The target is a lipoprotein from Flavobacterium.

Target sequence: MKKYYLLLIAIITISCKNKNENNTEKKIDNNIKNGKYKFYKKNRQLYKTLEYINLCGEQYLNQGWYFNKNLDTLYENSNYYKVSMEKNILKPNENSRISLIYKPLMKNSISVLLLGDKNVDDNFCNLKEMKLDTLYFVDNKLEFYQSFKSKGIKKLGGYIFEIKKLKNKVNNHSVYDERKVYVKIIFEVK

Starting minibinder sequence: MSRRRKRYKAIVEVELLREGKVILREPFTFIVEDLSSAILEAVEEIRRRYGPIPARFRIRLVEVEE

All structures and effects described here are predictions from a model, and none has been checked by experiment.

The first variant makes the edit S36T in the starting design, which serves as the template, and it ranks about the same. In helix 1 of the binder, S36 hydrogen-bonds to target E178 and rests against target F161 and I163. Threonine keeps the hydroxyl, the hydrogen bond and the I163 contact, while trading F161 for target Y176. The backbone of binder G51 also gains a hydrogen bond to target Y136. These shifts bring no net advantage, and the edit is not kept.

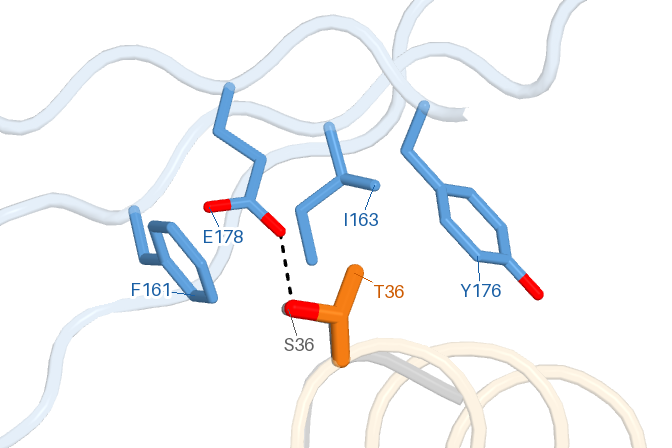
S36T beside target F161, I163, Y176 and E178, with the old side chain in gray, the new one in orange and target residues in blue. Dashes in these pictures mark polar contacts in a single prediction; the discussion ignores those that don't recur across predictions.

R47E, farther along helix 1, leaves the modelled interaction essentially unchanged. The arginine hydrogen-bonds to target Y136, and the glutamate does too, while also lying against that residue. A tyrosine hydroxyl can both donate and accept hydrogen bonds, which may be why reversing the charge is tolerated. The template keeps R47.

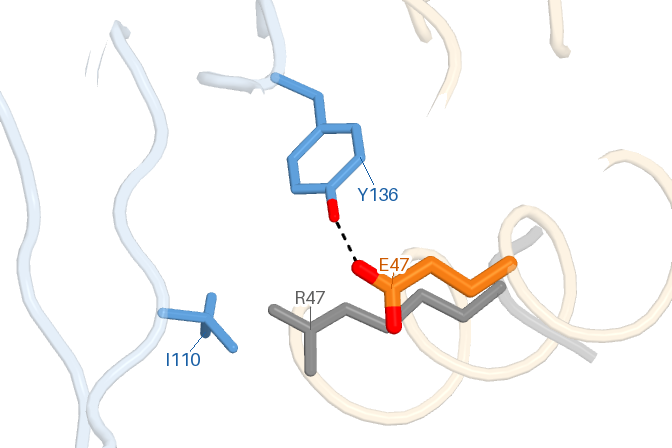
R47E with target I110 and Y136.

With S36W, the design ranks lower than the template. Serine fits beside target F161, I163 and E178, whereas the tryptophan cannot be placed reliably. A likely reading is that the large indole does not fit this space and cannot stand in for the hydroxyl that bonds to E178.

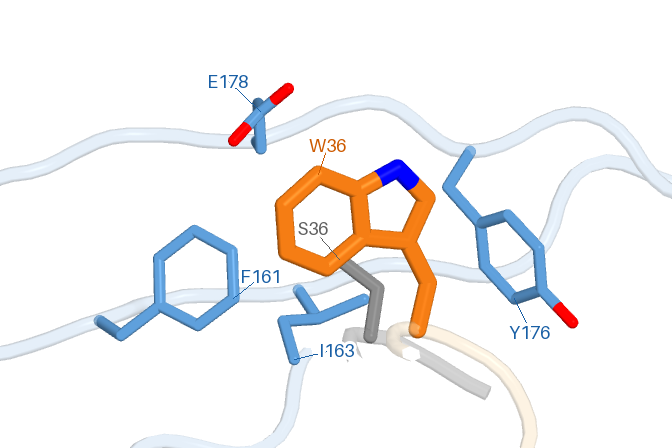
S36W with target F161, I163, Y176 and E178.

A variant combining S36A, P52S and P54V underperforms in silico. Alanine stays against target F161, I163 and E178 but has no hydroxyl for the hydrogen bond. In the binder loop after the helix, P52 grazes target Y136 and V138 and P54 sits against V138; neither replacement holds a steady contact. The missing hydrogen bond, the lost V138 contact or a floppier loop without its prolines could each contribute, and this variant cannot separate them.

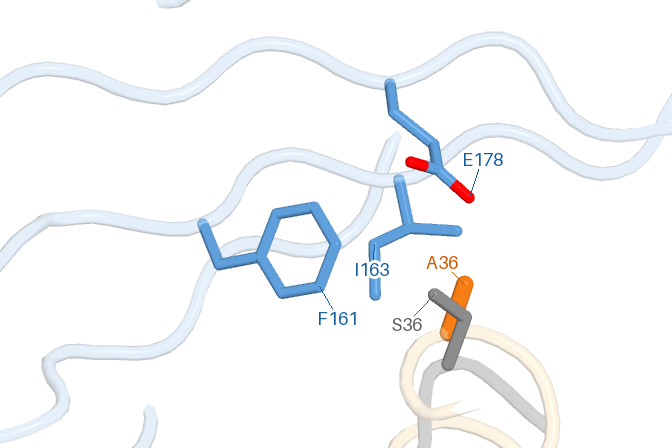
S36A with target F161, I163 and E178.

L35F in helix 1 comes out level with the template. Leucine only brushes target L114, while the larger phenylalanine settles against both L114 and target F161. Binder I46 and G51 gain contacts with target Y136, but binder I39 loses its contact with F161. The ring may simply take over a hydrophobic surface that its neighbor already covered. L35 stays.

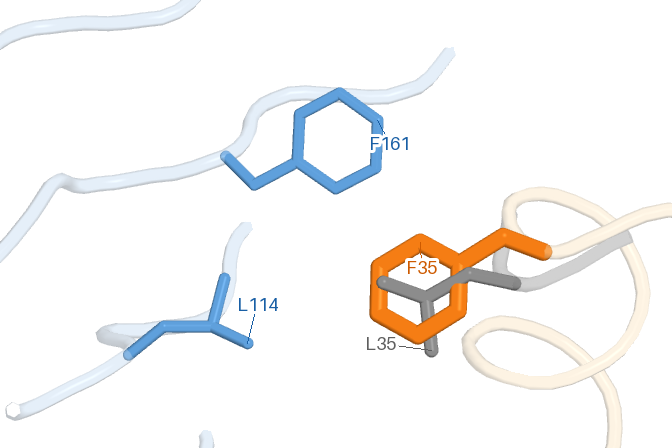
L35F with target L114 and F161.

The loop edit I53R makes no appreciable difference to the ranking. Isoleucine lies at the fringe of target Y136 and V138. With arginine, a backbone hydrogen bond to Y136 appears, while binder S37 loses its hydrogen bond to target Y176. The gain and the loss may offset each other, and the template is unchanged.

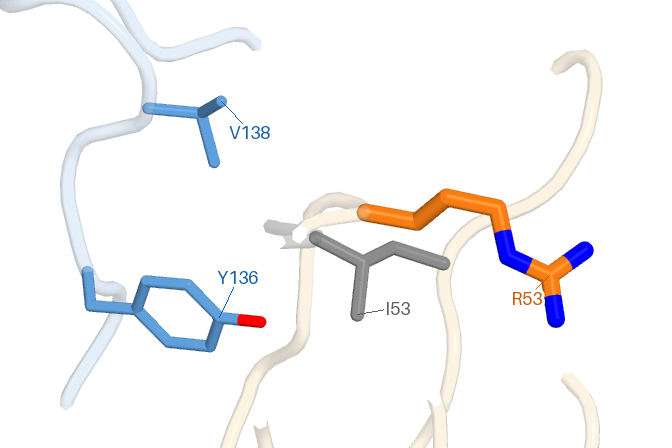
I53R with target Y136 and V138.

R47S makes the modelled interaction weaker. The hydrogen bond from this helix position to target Y136 disappears, and serine hardly reaches the tyrosine. Since glutamate is tolerated here, the position seems to need a polar side chain of sufficient length more than it needs a particular charge.

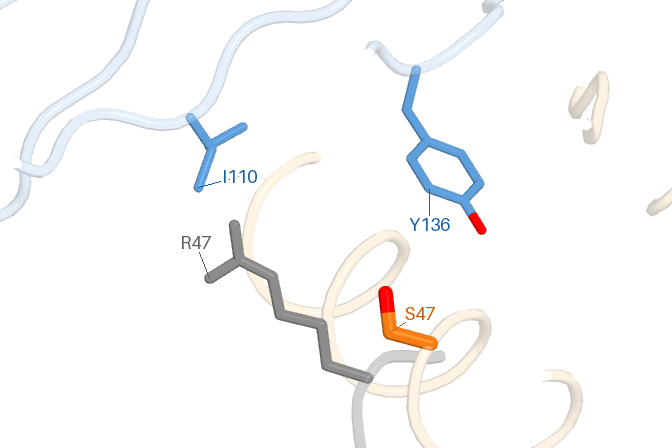
R47S with target I110 and Y136.

L40I, in the middle of helix 1, outperforms the template in silico. Leucine and isoleucine both nestle against target I110, I163 and Y176, so the contacts alone do not explain the gain. Moving the branch closer to the backbone may give a better fit to this hydrophobic patch at the same volume. This variant becomes the template.

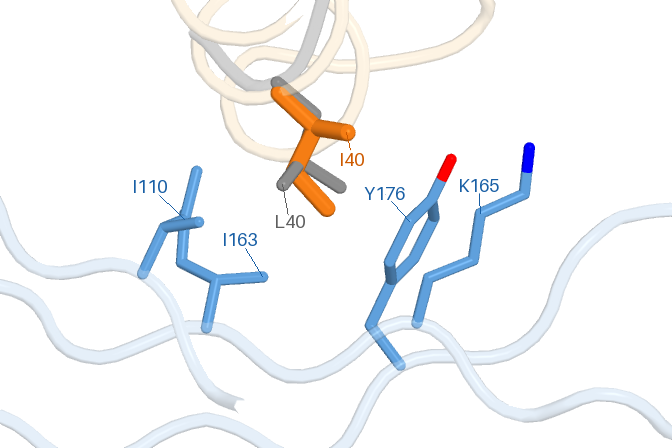
L40I with target I110, I163, K165 and Y176.

Together, S36R, A55L and R56Y rank far lower than the new template. Before the edits, binder S36 hydrogen-bonds to target E178, while in binder strand 3, A55 pairs backbone to backbone with target Y136 and R56 lies against target L135. None of the new residues has a dependable modelled position. Arginine might crowd position 36, as tryptophan seems to, but the helix and the strand change at once, so no single edit can be blamed.

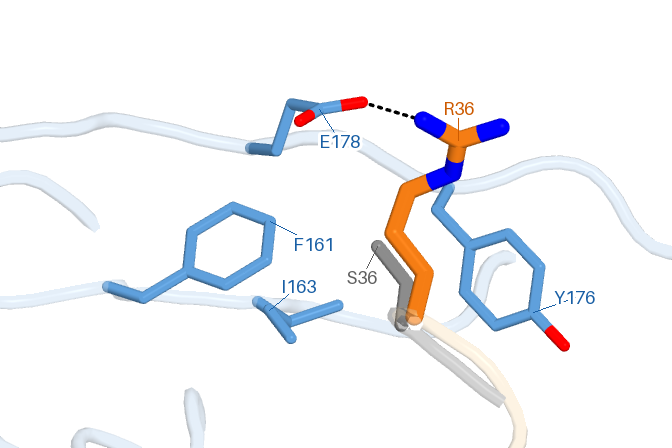
S36R with target F161, I163, Y176 and E178.

When A55F, F57P and R58I are made in strand 3, the modelled interaction gets much weaker. In the template this strand runs along a target strand: the backbones of A55 and F57 hydrogen-bond to target Y136 and T134, respectively, and R58 forms a salt bridge with target D133. The placement of the edited residues is uncertain, so any explanation rests on chemistry. Proline lacks the backbone NH used in strand pairing, isoleucine cannot form a salt bridge, and phenylalanine adds considerable bulk at position 55. Any of these could disturb the pairing.

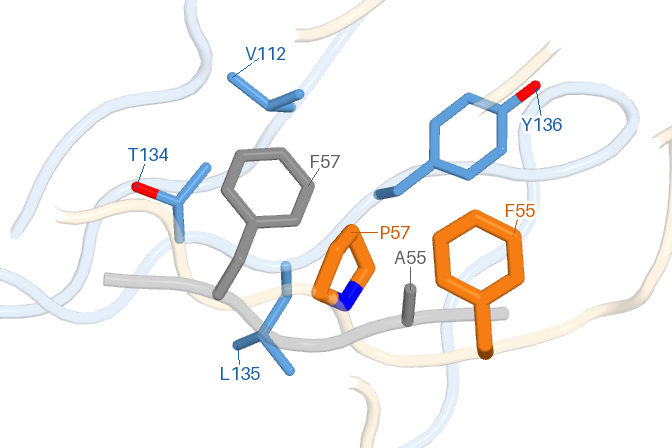
F57P and A55F, with the variant laid onto the earlier design's pose, beside target V112, T134, L135 and Y136.

R56E on its own underperforms by a wide margin in silico. Arginine lies against target L135, and the model finds no trustworthy arrangement for the glutamate. Target D133 is close by on the same face of that strand, so a negative charge here is plausibly repelled. The shorter side chain also offers less aliphatic surface to L135.

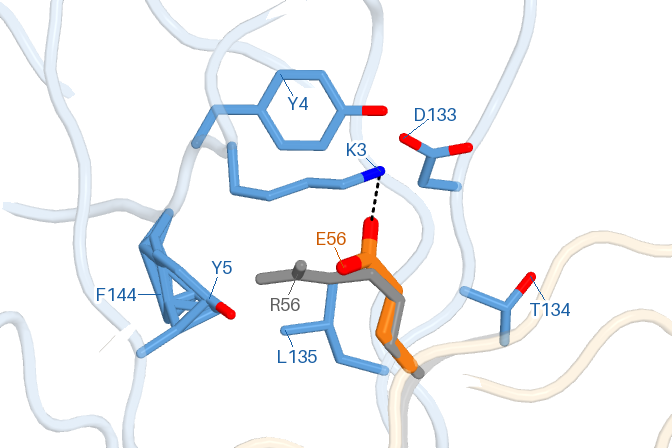
R56E with nearby target residues, including D133, T134, L135 and F144.

E33N, in the loop before helix 1, ranks on a par with the template. Glutamate hydrogen-bonds to target H173, whereas asparagine makes only glancing contact with it. This suggests that the bond contributes little, as is common for polar contacts that compete with water. The template retains E33.

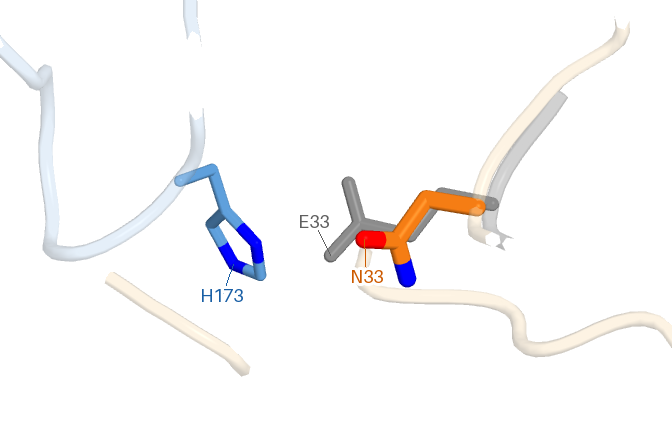
E33N with target H173.

The I53Y variant ranks lower. As with arginine at this loop position, light contact with target Y136 and V138 gives way to a backbone hydrogen bond to Y136, and here binder G51 gains one as well. However, binder R47 and A55 lose their hydrogen bonds to Y136, and binder P54 comes away from V138. Arginine leaves those contacts intact, so the rigid aromatic ring may force a rearrangement that costs more than the new bonds return.

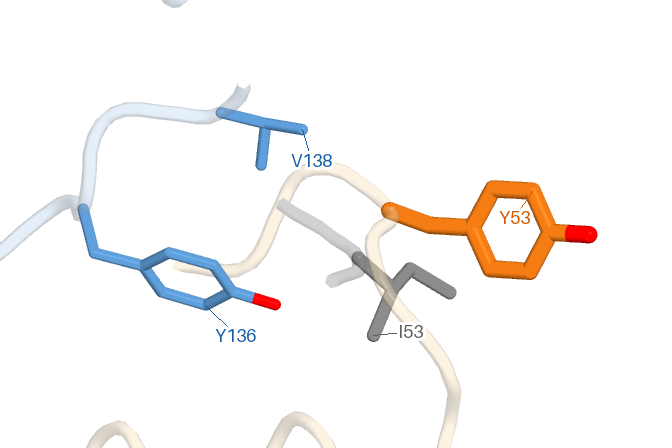
I53Y with target Y136 and V138.

With F57M in strand 3, the modelled interaction gets much stronger. Methionine keeps both the backbone hydrogen bond and the side-chain contact that phenylalanine makes with target T134. Elsewhere, K21 in binder strand 2 comes to rest against target Y145. So modest a change in contacts does not clearly account for so large a gain, though a slimmer, flexible hydrophobic side chain may let the binder seat itself better. The edit joins L40I in the template.

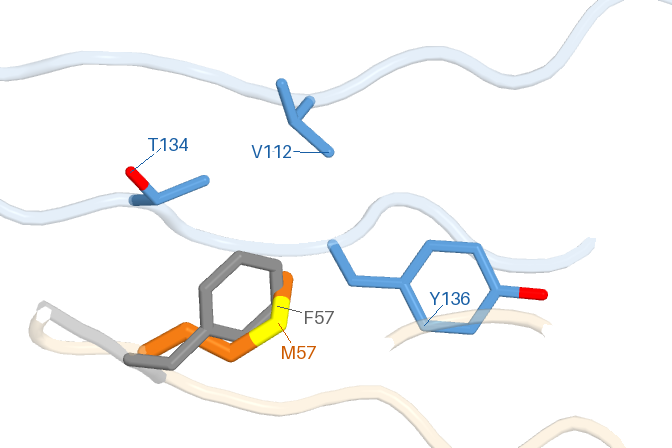
F57M with target V112, T134 and Y136.

The combination of E19W, E33Q and V43L ranks far below this template. In helix 1, V43 touches both target I110 and Y136, but leucine keeps only Y136. Loop residue E19 skims target R97, E143 and Y145, where tryptophan finds no lasting contact. Binder Q33 stays against target H173 but moves its hydrogen bond to the backbone of target S174. Although binder S37 gains packing with target Y176, binder K21 and P54 lose target Y145 and V138. The longer leucine may shift the helix, but its effect is not isolated from the other edits.

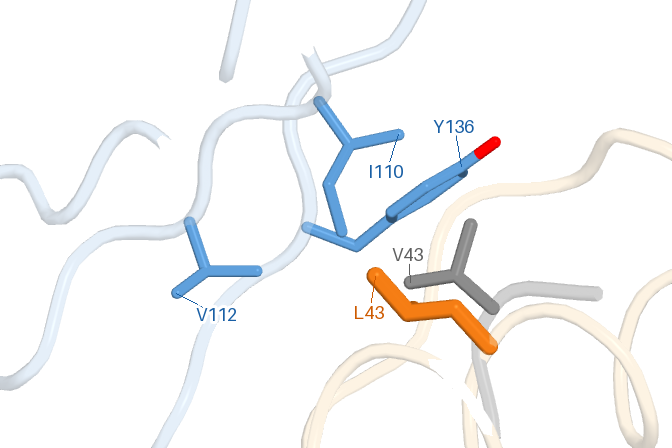
V43L with target I110, V112 and Y136.

S37E in helix 1 neither strengthens nor weakens the modelled interaction noticeably. Serine hydrogen-bonds to target Y176, and glutamate lies against that tyrosine instead. The two kinds of contact appear roughly interchangeable here, and S37 stays in the template.

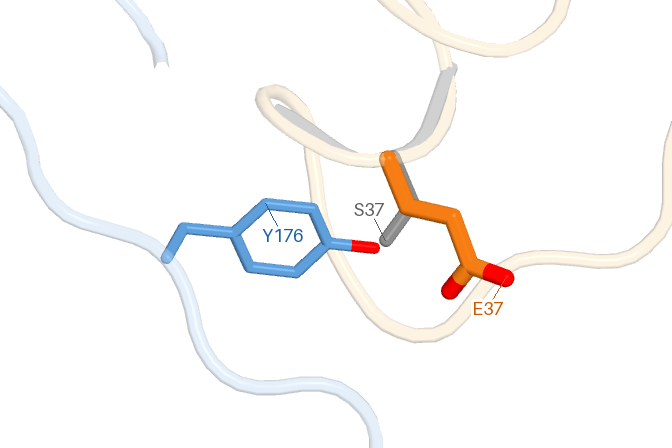
S37E with target Y176.

A variant carrying E15K, E19G and S36T ranks higher than the template, and its edits are all kept. Position 15, in binder strand 1, has no stable target contact before or after, and G19 remains at the margin of target R97, E143 and Y145. T36 preserves the hydrogen bond to target E178 and the contact with target I163, and adds target F161 and Y176. Binder R5 gains a hydrogen bond to target H173 as binder E33 loses its packing there, and binder I39 and P52 pick up target T134 and V138, respectively. S36T alone makes no difference in the starting design, so it cannot simply be given the credit. The removal of negative charges or the changed template may also matter.

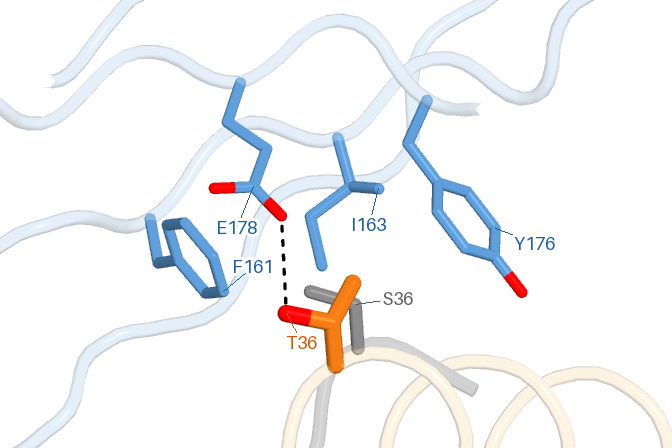
S36T with target F161, I163, Y176 and E178.

This last variant is the best design overall, carrying E15K, E19G, S36T, L40I and F57M. It ranks far higher than the starting design, and its interface is predicted with confidence.

Final sequence: MSRRRKRYKAIVEVKLLRGGKVILREPFTFIVEDLTSAIIEAVEEIRRRYGPIPARMRIRLVEVEE

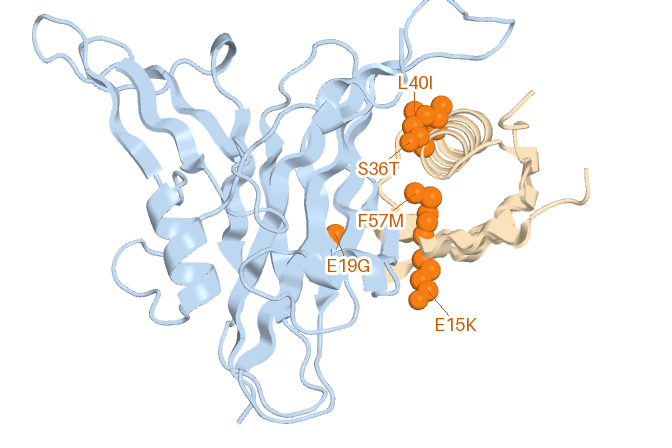
The whole final complex, with the target in pale blue, the binder in pale orange and the side chains that differ from the start as orange spheres.

For this target, the predictions favor a binder that lays a helix across the hydrophobic surface formed by target I110, V112, F161, I163 and Y176, and pairs a strand with target D133 to Y136. On the binder helix, the branched hydrophobic residues I39, I40 and V43 cover that surface, with isoleucine preferred to leucine at 40. Position 36 is best served by serine or threonine, small residues with a hydroxyl for target E178. Position 47 calls for a polar side chain long enough to reach target Y136, and either charge will do.

On the binder strand, the favored arrangement has A55 and M57 making backbone hydrogen bonds to target Y136 and T134, with R56 and R58 forming salt bridges to target D133. Methionine is strongly preferred to phenylalanine at 57. Just before the strand, binder P52 and P54 cover target V138. Binder positions 33, 35 and 37 each tolerate the single edit tried there.

The predictions argue against tryptophan at 36, a short side chain at 47, tyrosine at 53 and especially a negative charge at 56. Alanine or arginine at 36, leucine at 43, loss of the loop prolines, bulk at 55 and proline at 57 also warrant caution, although each appears only alongside other edits.